Side-chain replacements in a nanobody designed against YchJ

The target is the UPF0225 protein YchJ from Nitrosophilus labii: MAPDALTLMKSRYCAYATGKVHYIIKTTHPDNSDYTEDTKRWKEDIALFCKNTDFLKLTVLQFIDGKEEAYVTFSAILSSGELKEKSRFLKKDGKWLYVDGEFN

The starting binder is a nanobody of 121 residues: QVQLVESGGGLVQAGGSLRLSCAASGYTSSIRDMGWFRQAPGKEREGVAAMSLKTGRTLYADSVKGRFTISRDKGKNTVYLQMDSLKPEDTATYYCAARTLASFGRAFGQWGQGTQVTVSS

Computed backbone of the complex, before any changes:
């Protein structure tokens, strides 16, 4: 259980880099637009993404902490190119979960 | 797996127009966003335009706002980039990209082969 949204974001980055599919689903907020109760298909899609993507570098640019809502801005160098995102996190039942990224 | 194929590139005079197309095939039900990126020789790849297929929201690089328009065919997984008032600085290889379900963040993880756009003065 991550103590804050920054720790959660870093743990999800590592989970993608190492193919920890269950952890990725477990840490996704129900308000995420990709959220689905079809867990089998979701697991397969995550596994395929992890297989096809190398995770090369992560740089945290900003962390805006909060009691129930937080934001992390980062730059990730992937085999597909650079991703720069401001990610939104919400607390649900005492646990930080990833909601979505701002369209940059 | 998703496959992306670009078309519509070519040579055009400054001030002219081109329309790029990107056709998606394969596991297209997984696609959530589609976008256009470009790369000129000796430069880094940069985002040009993107669209959420769920909401229809669009995003443009400042350098192309008001000149380029991303759009899609209703009921198809084809997106277009209408490029108007073209400048020599728009010369680049243009790539179609897709963000699929379960991508890390909003990462574009699927890429086309690219189509060349050359704008002559």
């Amino acid at each position: 259980m991550a103590p804050d949204a920054l720790t959660l974001m870093k743990s999800r980055y590592c989970a993608y880099a190492t193919g920890k599919v269950h952890y990725i689903i477990k840490t996704t907020h129900p308000d995420n637009s990709d959220y689905t109760e079809d867990t089998k298909r979701w697991k397969e899609d995550i596994a395929l993404f992890c297989k096809n993507t190398d995770f090369l570098k992560l740089t945290v640019l900003q962390f805006i902490d909060g009691k129930e809502e937080a934001y992390v801005t980062f730059s990730a160098i992937l085999s597909s190119g650079e991703l720069k995102e401001k990610s939104r996190f919400l607390k649900k039942d005492g646990k930080w979960l990833y909601v979505d990224g701002e369209f940059n | 797996q998703v496959q992306l194929v670009e078309s519509g590139g070519g040579l055009v005079q400054a001030g002219g127009s081109l329309r790029l197309s990107c056709a998606a095939s394969g596991y297209t039900s997984s696609i959530r966003d589609m976008g256009w990126f470009r790369q000129a020789p000796g430069k880094e790849r940069e985002g040009v335009a993107a669209m959420s297929l769920k909401t229809g929201r669009t995003l443009y690089a400042d350098s192309v706002k008001g000149r380029f328009t991303i759009s899609r065919d209703k009921g198809k997984n084809t997106v277009y980039l209408q490029m108007d008032s073209l400048k020599p600085e728009d010369t680049a290889t243009y790539y179609c990209a897709a963000r699929t379900l379960a991508s890390f963040g909003r990462a574009f993880g699927q890429w086309g082969q690219g189509t060349q756009v050359t704008v002559s003065s």

Residues are numbered sequentially along each chain, without an antibody numbering scheme. All structures and binding effects are computed, not measured.

The site spans helices, strands and loops of the target. The binder's CDR3 places Phe104 in a hydrophobic pocket lined by target Tyr13, Tyr16, Phe49, Phe55, Phe74 and Leu83. Binder Arg32 and Arg99 form salt bridges with target Asp34, while CDR2 rests against target Phe103. Each variant is compared with the parent sequence, the best design so far, which changes only when a variant surpasses it.

The first variant combines Ser103Arg and Arg106Lys in CDR3, and seems from the prediction to hurt binding severely. In the parent, Ser103 touches target Phe49 and its backbone hydrogen-bonds to Tyr16, while Arg106 lies against target Gly101 and Phe103. The variant has no reliable pose. Arginine may crowd position 103, or lysine may lack the flat guanidinium group needed at 106.

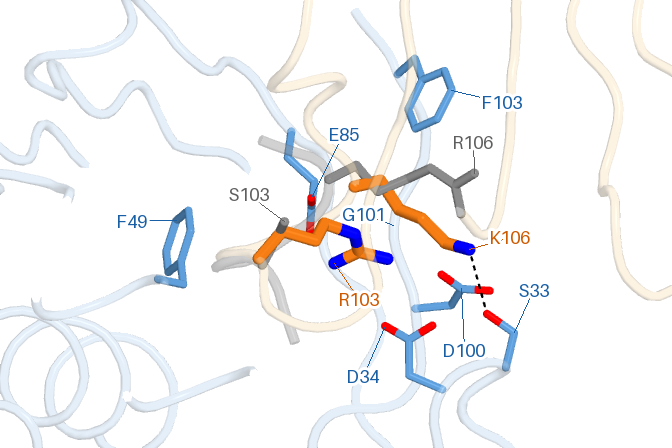
Ser103Arg and Arg106Lys near target Phe49, Glu85 and Phe103, with old side chains gray, new ones orange and target residues blue. Dashes in these pictures mark polar contacts in a single prediction; only those that persist from model to model count as bonds in the text.

With Arg32Tyr, Ser103Gln and Arg106Leu installed, the binder is expected to prove far inferior. No dependable complex emerges. Tyrosine cannot keep the CDR1 salt bridge to target Asp34, but the simultaneous CDR3 changes prevent assigning the loss to it.

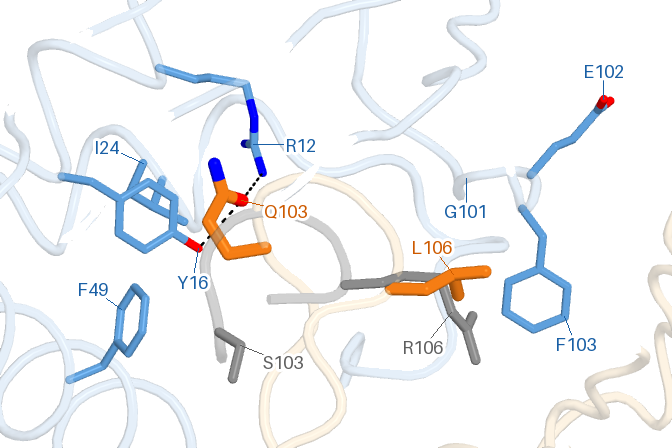
Ser103Gln and Arg106Leu near target Tyr16, Phe49 and Phe103.

In the CDR3 variant Phe108Ile, predicted binding is greatly diminished. Phe108 only grazes target Ser80, so its contacts do not explain why the model finds no settled pose. The ring may instead support the shape of the loop.

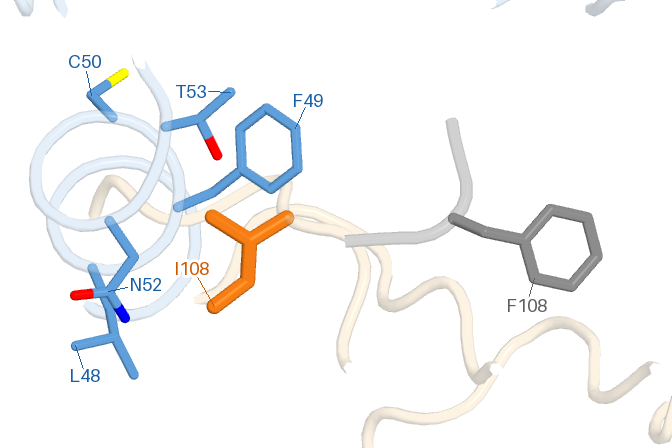
Phe108Ile, laid onto the parent's pose, near target Leu48 and Phe49.

According to the model, Ser29Thr with Phe108Trp sharply decreases binding. Ser29, in CDR1, has no consistent target contact, and the variant's pose is again uncertain. Tryptophan keeps position 108 aromatic, so the exact shape of phenylalanine may matter, although Thr29 could contribute.

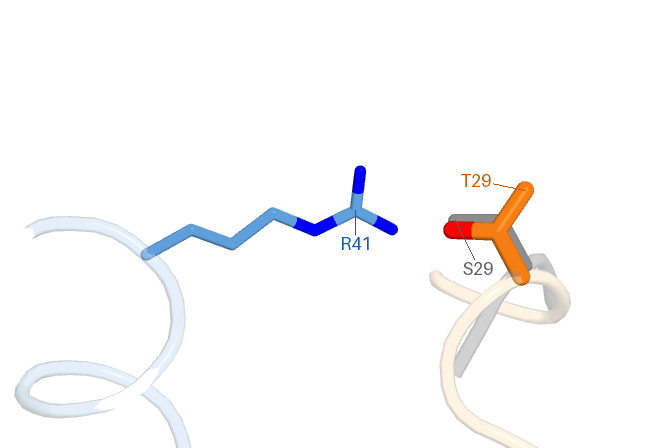
Ser29Thr, laid onto the parent's pose, near target Arg41.

For Ser29Arg, Ser103Asp and Gly105Asp, computed binding deteriorates markedly against the parent sequence. Gly105, in CDR3, lies just within reach of target Glu85 and Tyr98. A carboxylate at 103 may suit the neighboring target Phe49 poorly, but without a trustworthy pose the cause remains open.

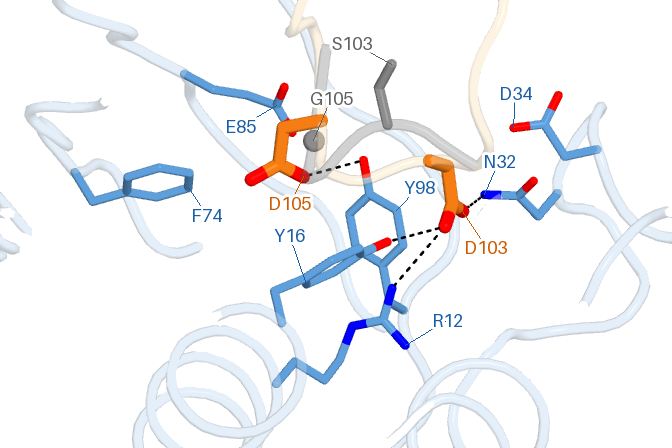
Ser103Asp and Gly105Asp near target Arg12, Tyr16 and Glu85.

With Tyr27Lys and Ala102His introduced, predicted affinity rises greatly. In CDR1, Tyr27 lies against target Arg41 and Asp45, whereas Lys27 makes no lasting contact. In CDR3, Ala102 touches target Asp45 and Ile46, with a backbone hydrogen bond to Tyr16. His102 hydrogen-bonds to Tyr16 and Asp34 and extends the packing to Phe49. The pose shifts, letting binder Arg32 pair with target Asp45, binder Phe37 meet target Phe103, and binder Lys54 bond to the backbone of target Tyr35. Either replacement could be responsible. This variant becomes the parent sequence.

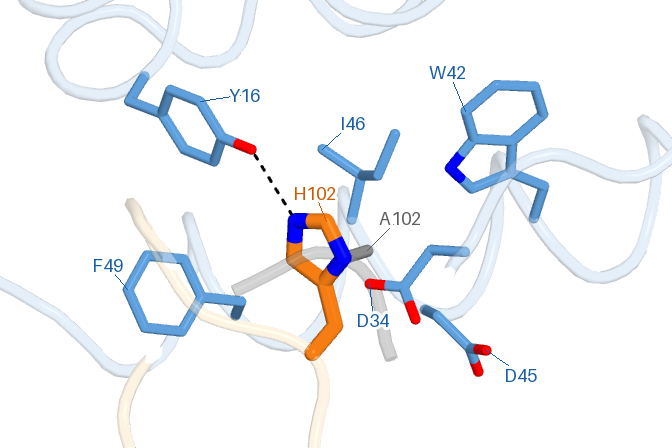
Ala102His among target Tyr16, Asp34, Asp45, Ile46 and Phe49.

Phe104Val appears, in the prediction, to harm binding badly. It exchanges the ring that fills the target's aromatic pocket for a short, branched side chain, and no convincing pose remains. Valine is hydrophobic but probably too small to reach the pocket walls.

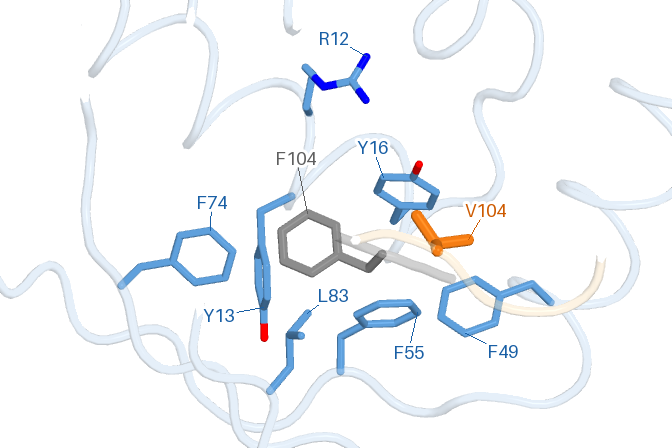
Phe104Val near target Tyr13, Tyr16, Phe49, Phe55, Phe74 and Leu83.

With His102Ala installed, the binder is expected to prove superior. The histidine's hydrogen bonds disappear, and alanine packs only against target Asp45. Elsewhere, framework Glu44 gains a salt bridge to target Lys84, though it also approaches the like-charged Glu82, and binder Lys54 bonds to the backbone of target Ser33. A small residue may let the loop seat more comfortably despite touching less.

This new parent sequence differs from the start only by Tyr27Lys, which therefore improves the prediction unaided. Since the lysine itself holds no steady contact, removing the tyrosine may free the binder to settle differently.

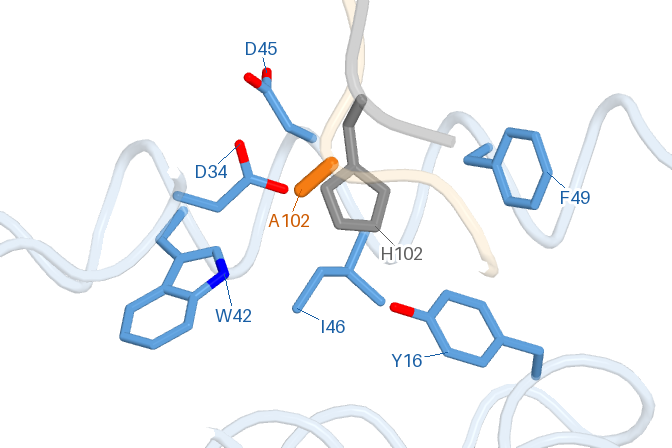
His102Ala among target Tyr16, Asp34, Asp45 and Ile46.

In the variant carrying Thr100Glu and Phe104Met, modelled binding is much diminished. Thr100, in CDR3, brushes target Asp45, whereas glutamate finds no regular partner and may be repelled. Methionine stays in the pocket and reaches target Leu78, but loses Phe74 and Leu83. Binder Arg32 also loses its salt bridge to target Asp34. The result fits a preference for a ring at 104 without isolating it.

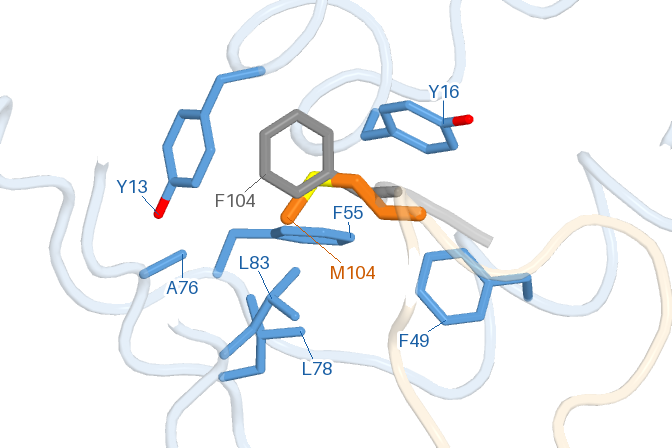
Phe104Met among target Tyr13, Tyr16, Phe49, Phe55, Leu78 and Leu83.

The model indicates that Leu101Ile with Ala102Leu greatly decreases binding. In the parent, Leu101 rests on target Leu48 and Phe49, and Ala102 on Asp45. The variant cannot be placed with confidence. Leucine may be too bulky at 102, and branching near the backbone at 101 may also disturb the fit.

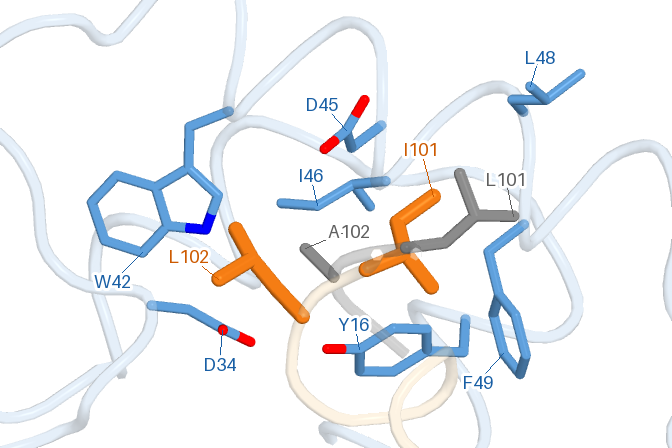
Leu101Ile and Ala102Leu, laid onto the parent's pose, near target Asp45, Leu48 and Phe49.

For Thr100Leu and Arg106Leu, predicted binding deteriorates steeply, and the pose is unresolved. In this parent, Arg106 forms a salt bridge with target Asp100 and a hydrogen bond to the backbone of Gly101. A leucine side chain can make neither. That is a plausible cause, although the larger residue at 100 may share in it.

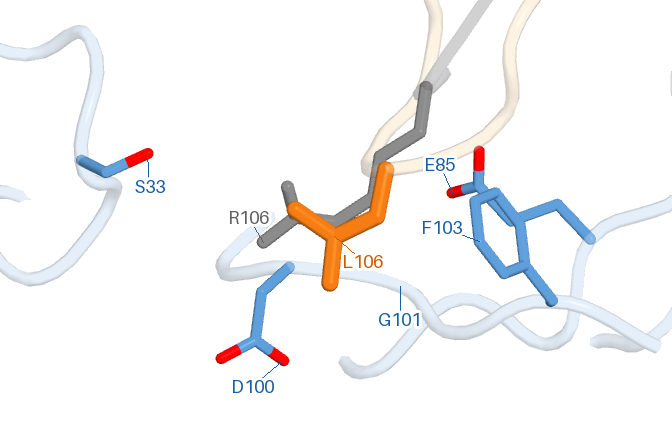
Arg106Leu near target Glu85, Asp100 and Gly101.

With Ser29Pro and Ala107Val introduced, computed affinity falls. Proline gives up a faint contact with target Arg41. In CDR3, valine keeps alanine's contact with target Phe49 and adds Leu83. However, binder Glu44 loses target Lys84, and binder Lys54 loses target Ser33. Proline may distort CDR1, or valine may nudge the pose enough to outweigh its extra packing.

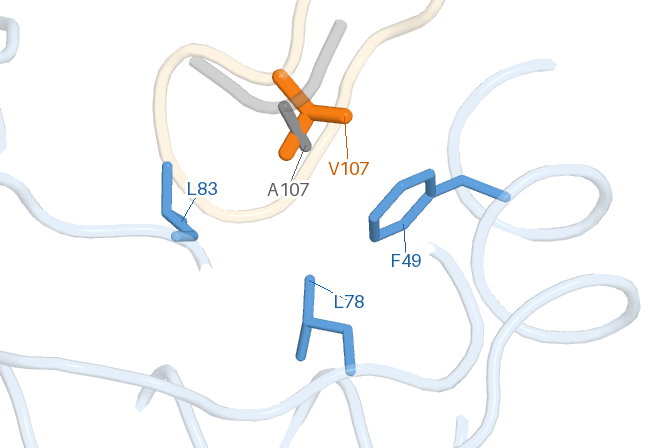
Ala107Val near target Phe49, Leu78 and Leu83.

Together, Lys54Arg, Gly105Glu and Ala107Tyr seem to help binding in the prediction. In CDR2, Arg54 keeps the lysine's hydrogen bonds to the backbone of target Ser33 and Tyr35 and adds packing on Thr36. Glu105 turns a marginal position into a salt bridge with target Arg12, its side chain lying along Phe74 and Tyr98. Tyr107 extends from target Phe49 across Leu78 to Leu83, hydrogen-bonding to Ser80 and the backbone of Gly81. Its ring and hydroxyl appear to suit this partly nonpolar, partly polar patch. No replacement can be credited alone, and all three pass into the new parent sequence.

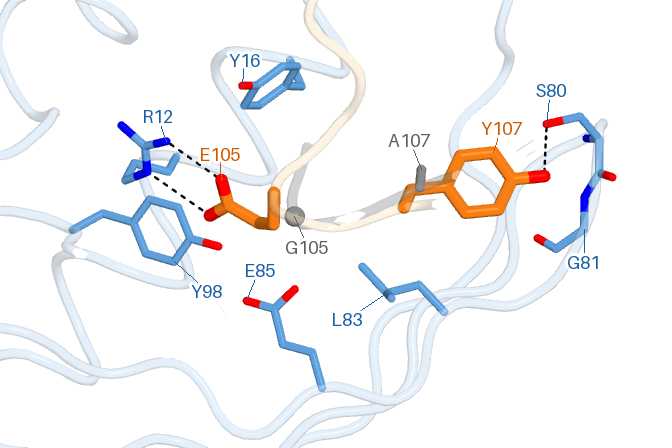
Gly105Glu and Ala107Tyr near target Arg12, Ser80, Gly81, Leu83 and Tyr98.

With Ser52Gly, Leu59Gln and Glu105Thr installed, the binder is expected to prove inferior. In CDR2, position 52 only skims target Ser33 either way, while Gln59 keeps leucine's packing on target Glu102 and Phe103 and adds hydrogen bonds to the target backbone. Threonine, however, loses the salt bridge to target Arg12. Binder Glu44 and Leu101 also lose contacts, and these losses may outweigh the new bonds.

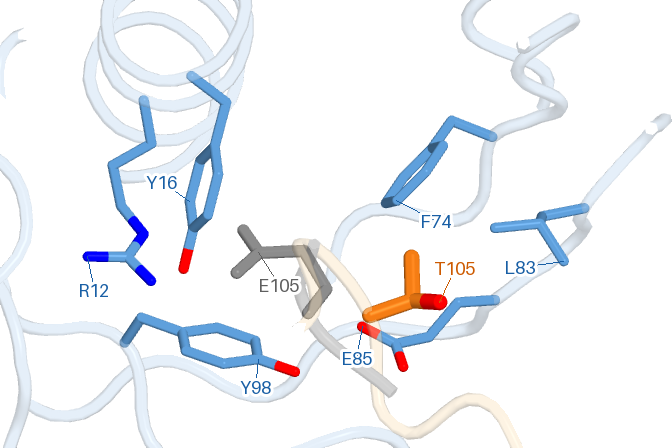
Glu105Thr near target Arg12, Phe74, Glu85 and Tyr98.

In the variant Leu59Trp, predicted binding is diminished. Tryptophan still meets target Phe103 but no longer Glu102. Although binder Arg57 gains a salt bridge to target Asp100, binder Arg32 loses packing on target Asp45, and binder Phe104 on target Ala76. The bulky indole may displace the binder from its better seat.

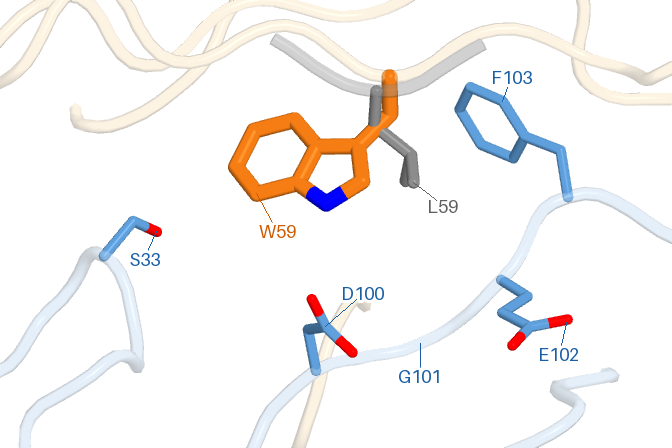
Leu59Trp near target Glu102 and Phe103.

According to the model, Ala50Tyr in CDR2 decreases binding substantially. Tyrosine keeps the contact with target Phe103 and adds a hydrogen bond to Asp100. Across the interface, however, binder Arg32 loses packing on target Asp34 and Asp45, and binder Ala102 on Asp45. The ring probably acts as a wedge where a methyl group fits.

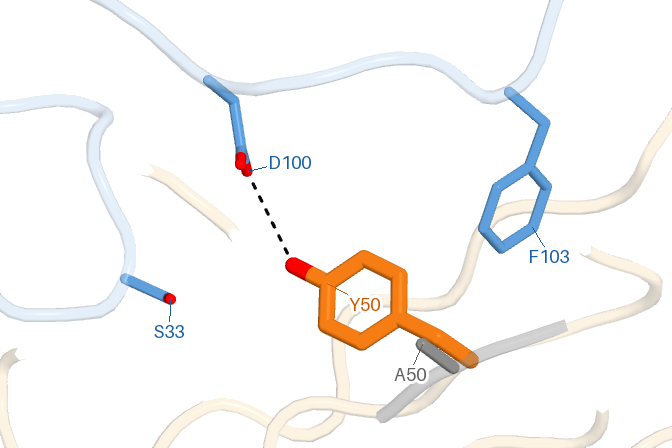
Ala50Tyr near target Asp100 and Phe103.

For Ser52Thr, Leu101Gly and Glu105Arg, computed binding deteriorates greatly against the parent sequence. Position 52 remains marginal. Glycine surrenders the packing on target Leu48 and Phe49, while Arg105 trades the salt bridge with target Arg12 for one with Asp100. Binder Arg54 also loses its bond to target Tyr35. Both the missing leucine and the reversed charge are plausible causes.

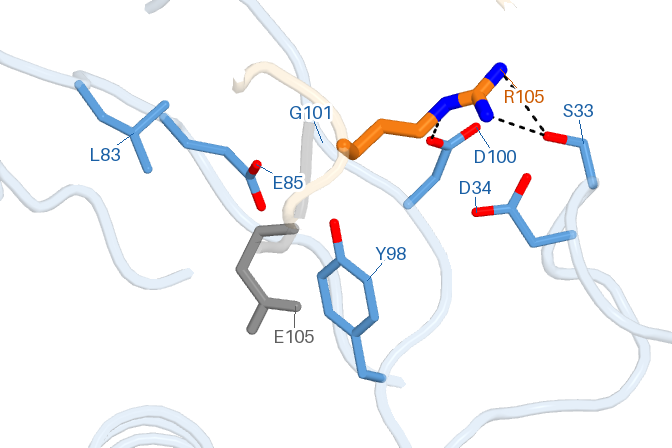
Glu105Arg near target Ser33, Glu85 and Asp100.

The best design carries Tyr27Lys, Lys54Arg, Gly105Glu and Ala107Tyr. It has a confidently modelled interface and is predicted to bind far better than the start: QVQLVESGGGLVQAGGSLRLSCAASGKTSSIRDMGWFRQAPGKEREGVAAMSLRTGRTLYADSVKGRFTISRDKGKNTVYLQMDSLKPEDTATYYCAARTLASFERYFGQWGQGTQVTVSS

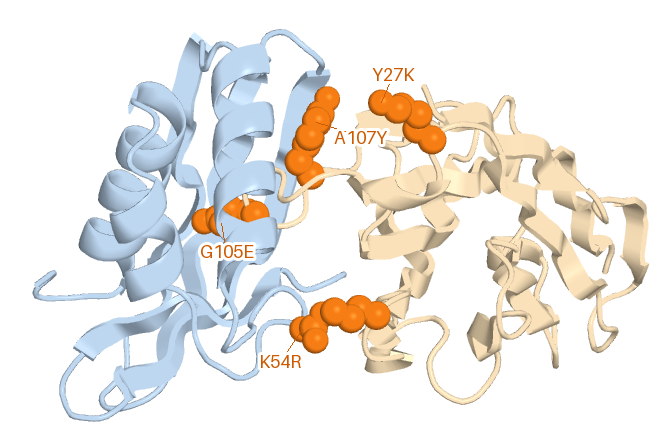
The final complex, with the target pale blue, the binder pale orange and side chains that differ from the start as orange spheres.

For this target, the predictions favor an interface centered on CDR3. Phenylalanine at 104 fills the aromatic pocket, leucine at 101 covers target Leu48 and Phe49, and tyrosine at 107 joins the nonpolar surface to target Ser80 and Gly81. Around this core, the preferred design matches charges, with binder Arg32 and Arg99 at target Asp34, Arg32 also at Asp45, binder Arg106 at target Asp100, and binder Glu105 at target Arg12. Binder Arg54 bonds to the backbone of the target's Ser33 loop. Apart from position 104, these preferences rest on contacts and combined replacements.

The predictions also favor lysine over tyrosine at binder position 27, alanine at 50 and 102, leucine at 59, and the original Phe108 and, less certainly, Ser103. They disfavor shrinking the pocket residue, removing paired charges, and adding bulk at 50, 59 or 102, where a new local contact can come at the expense of the fit elsewhere.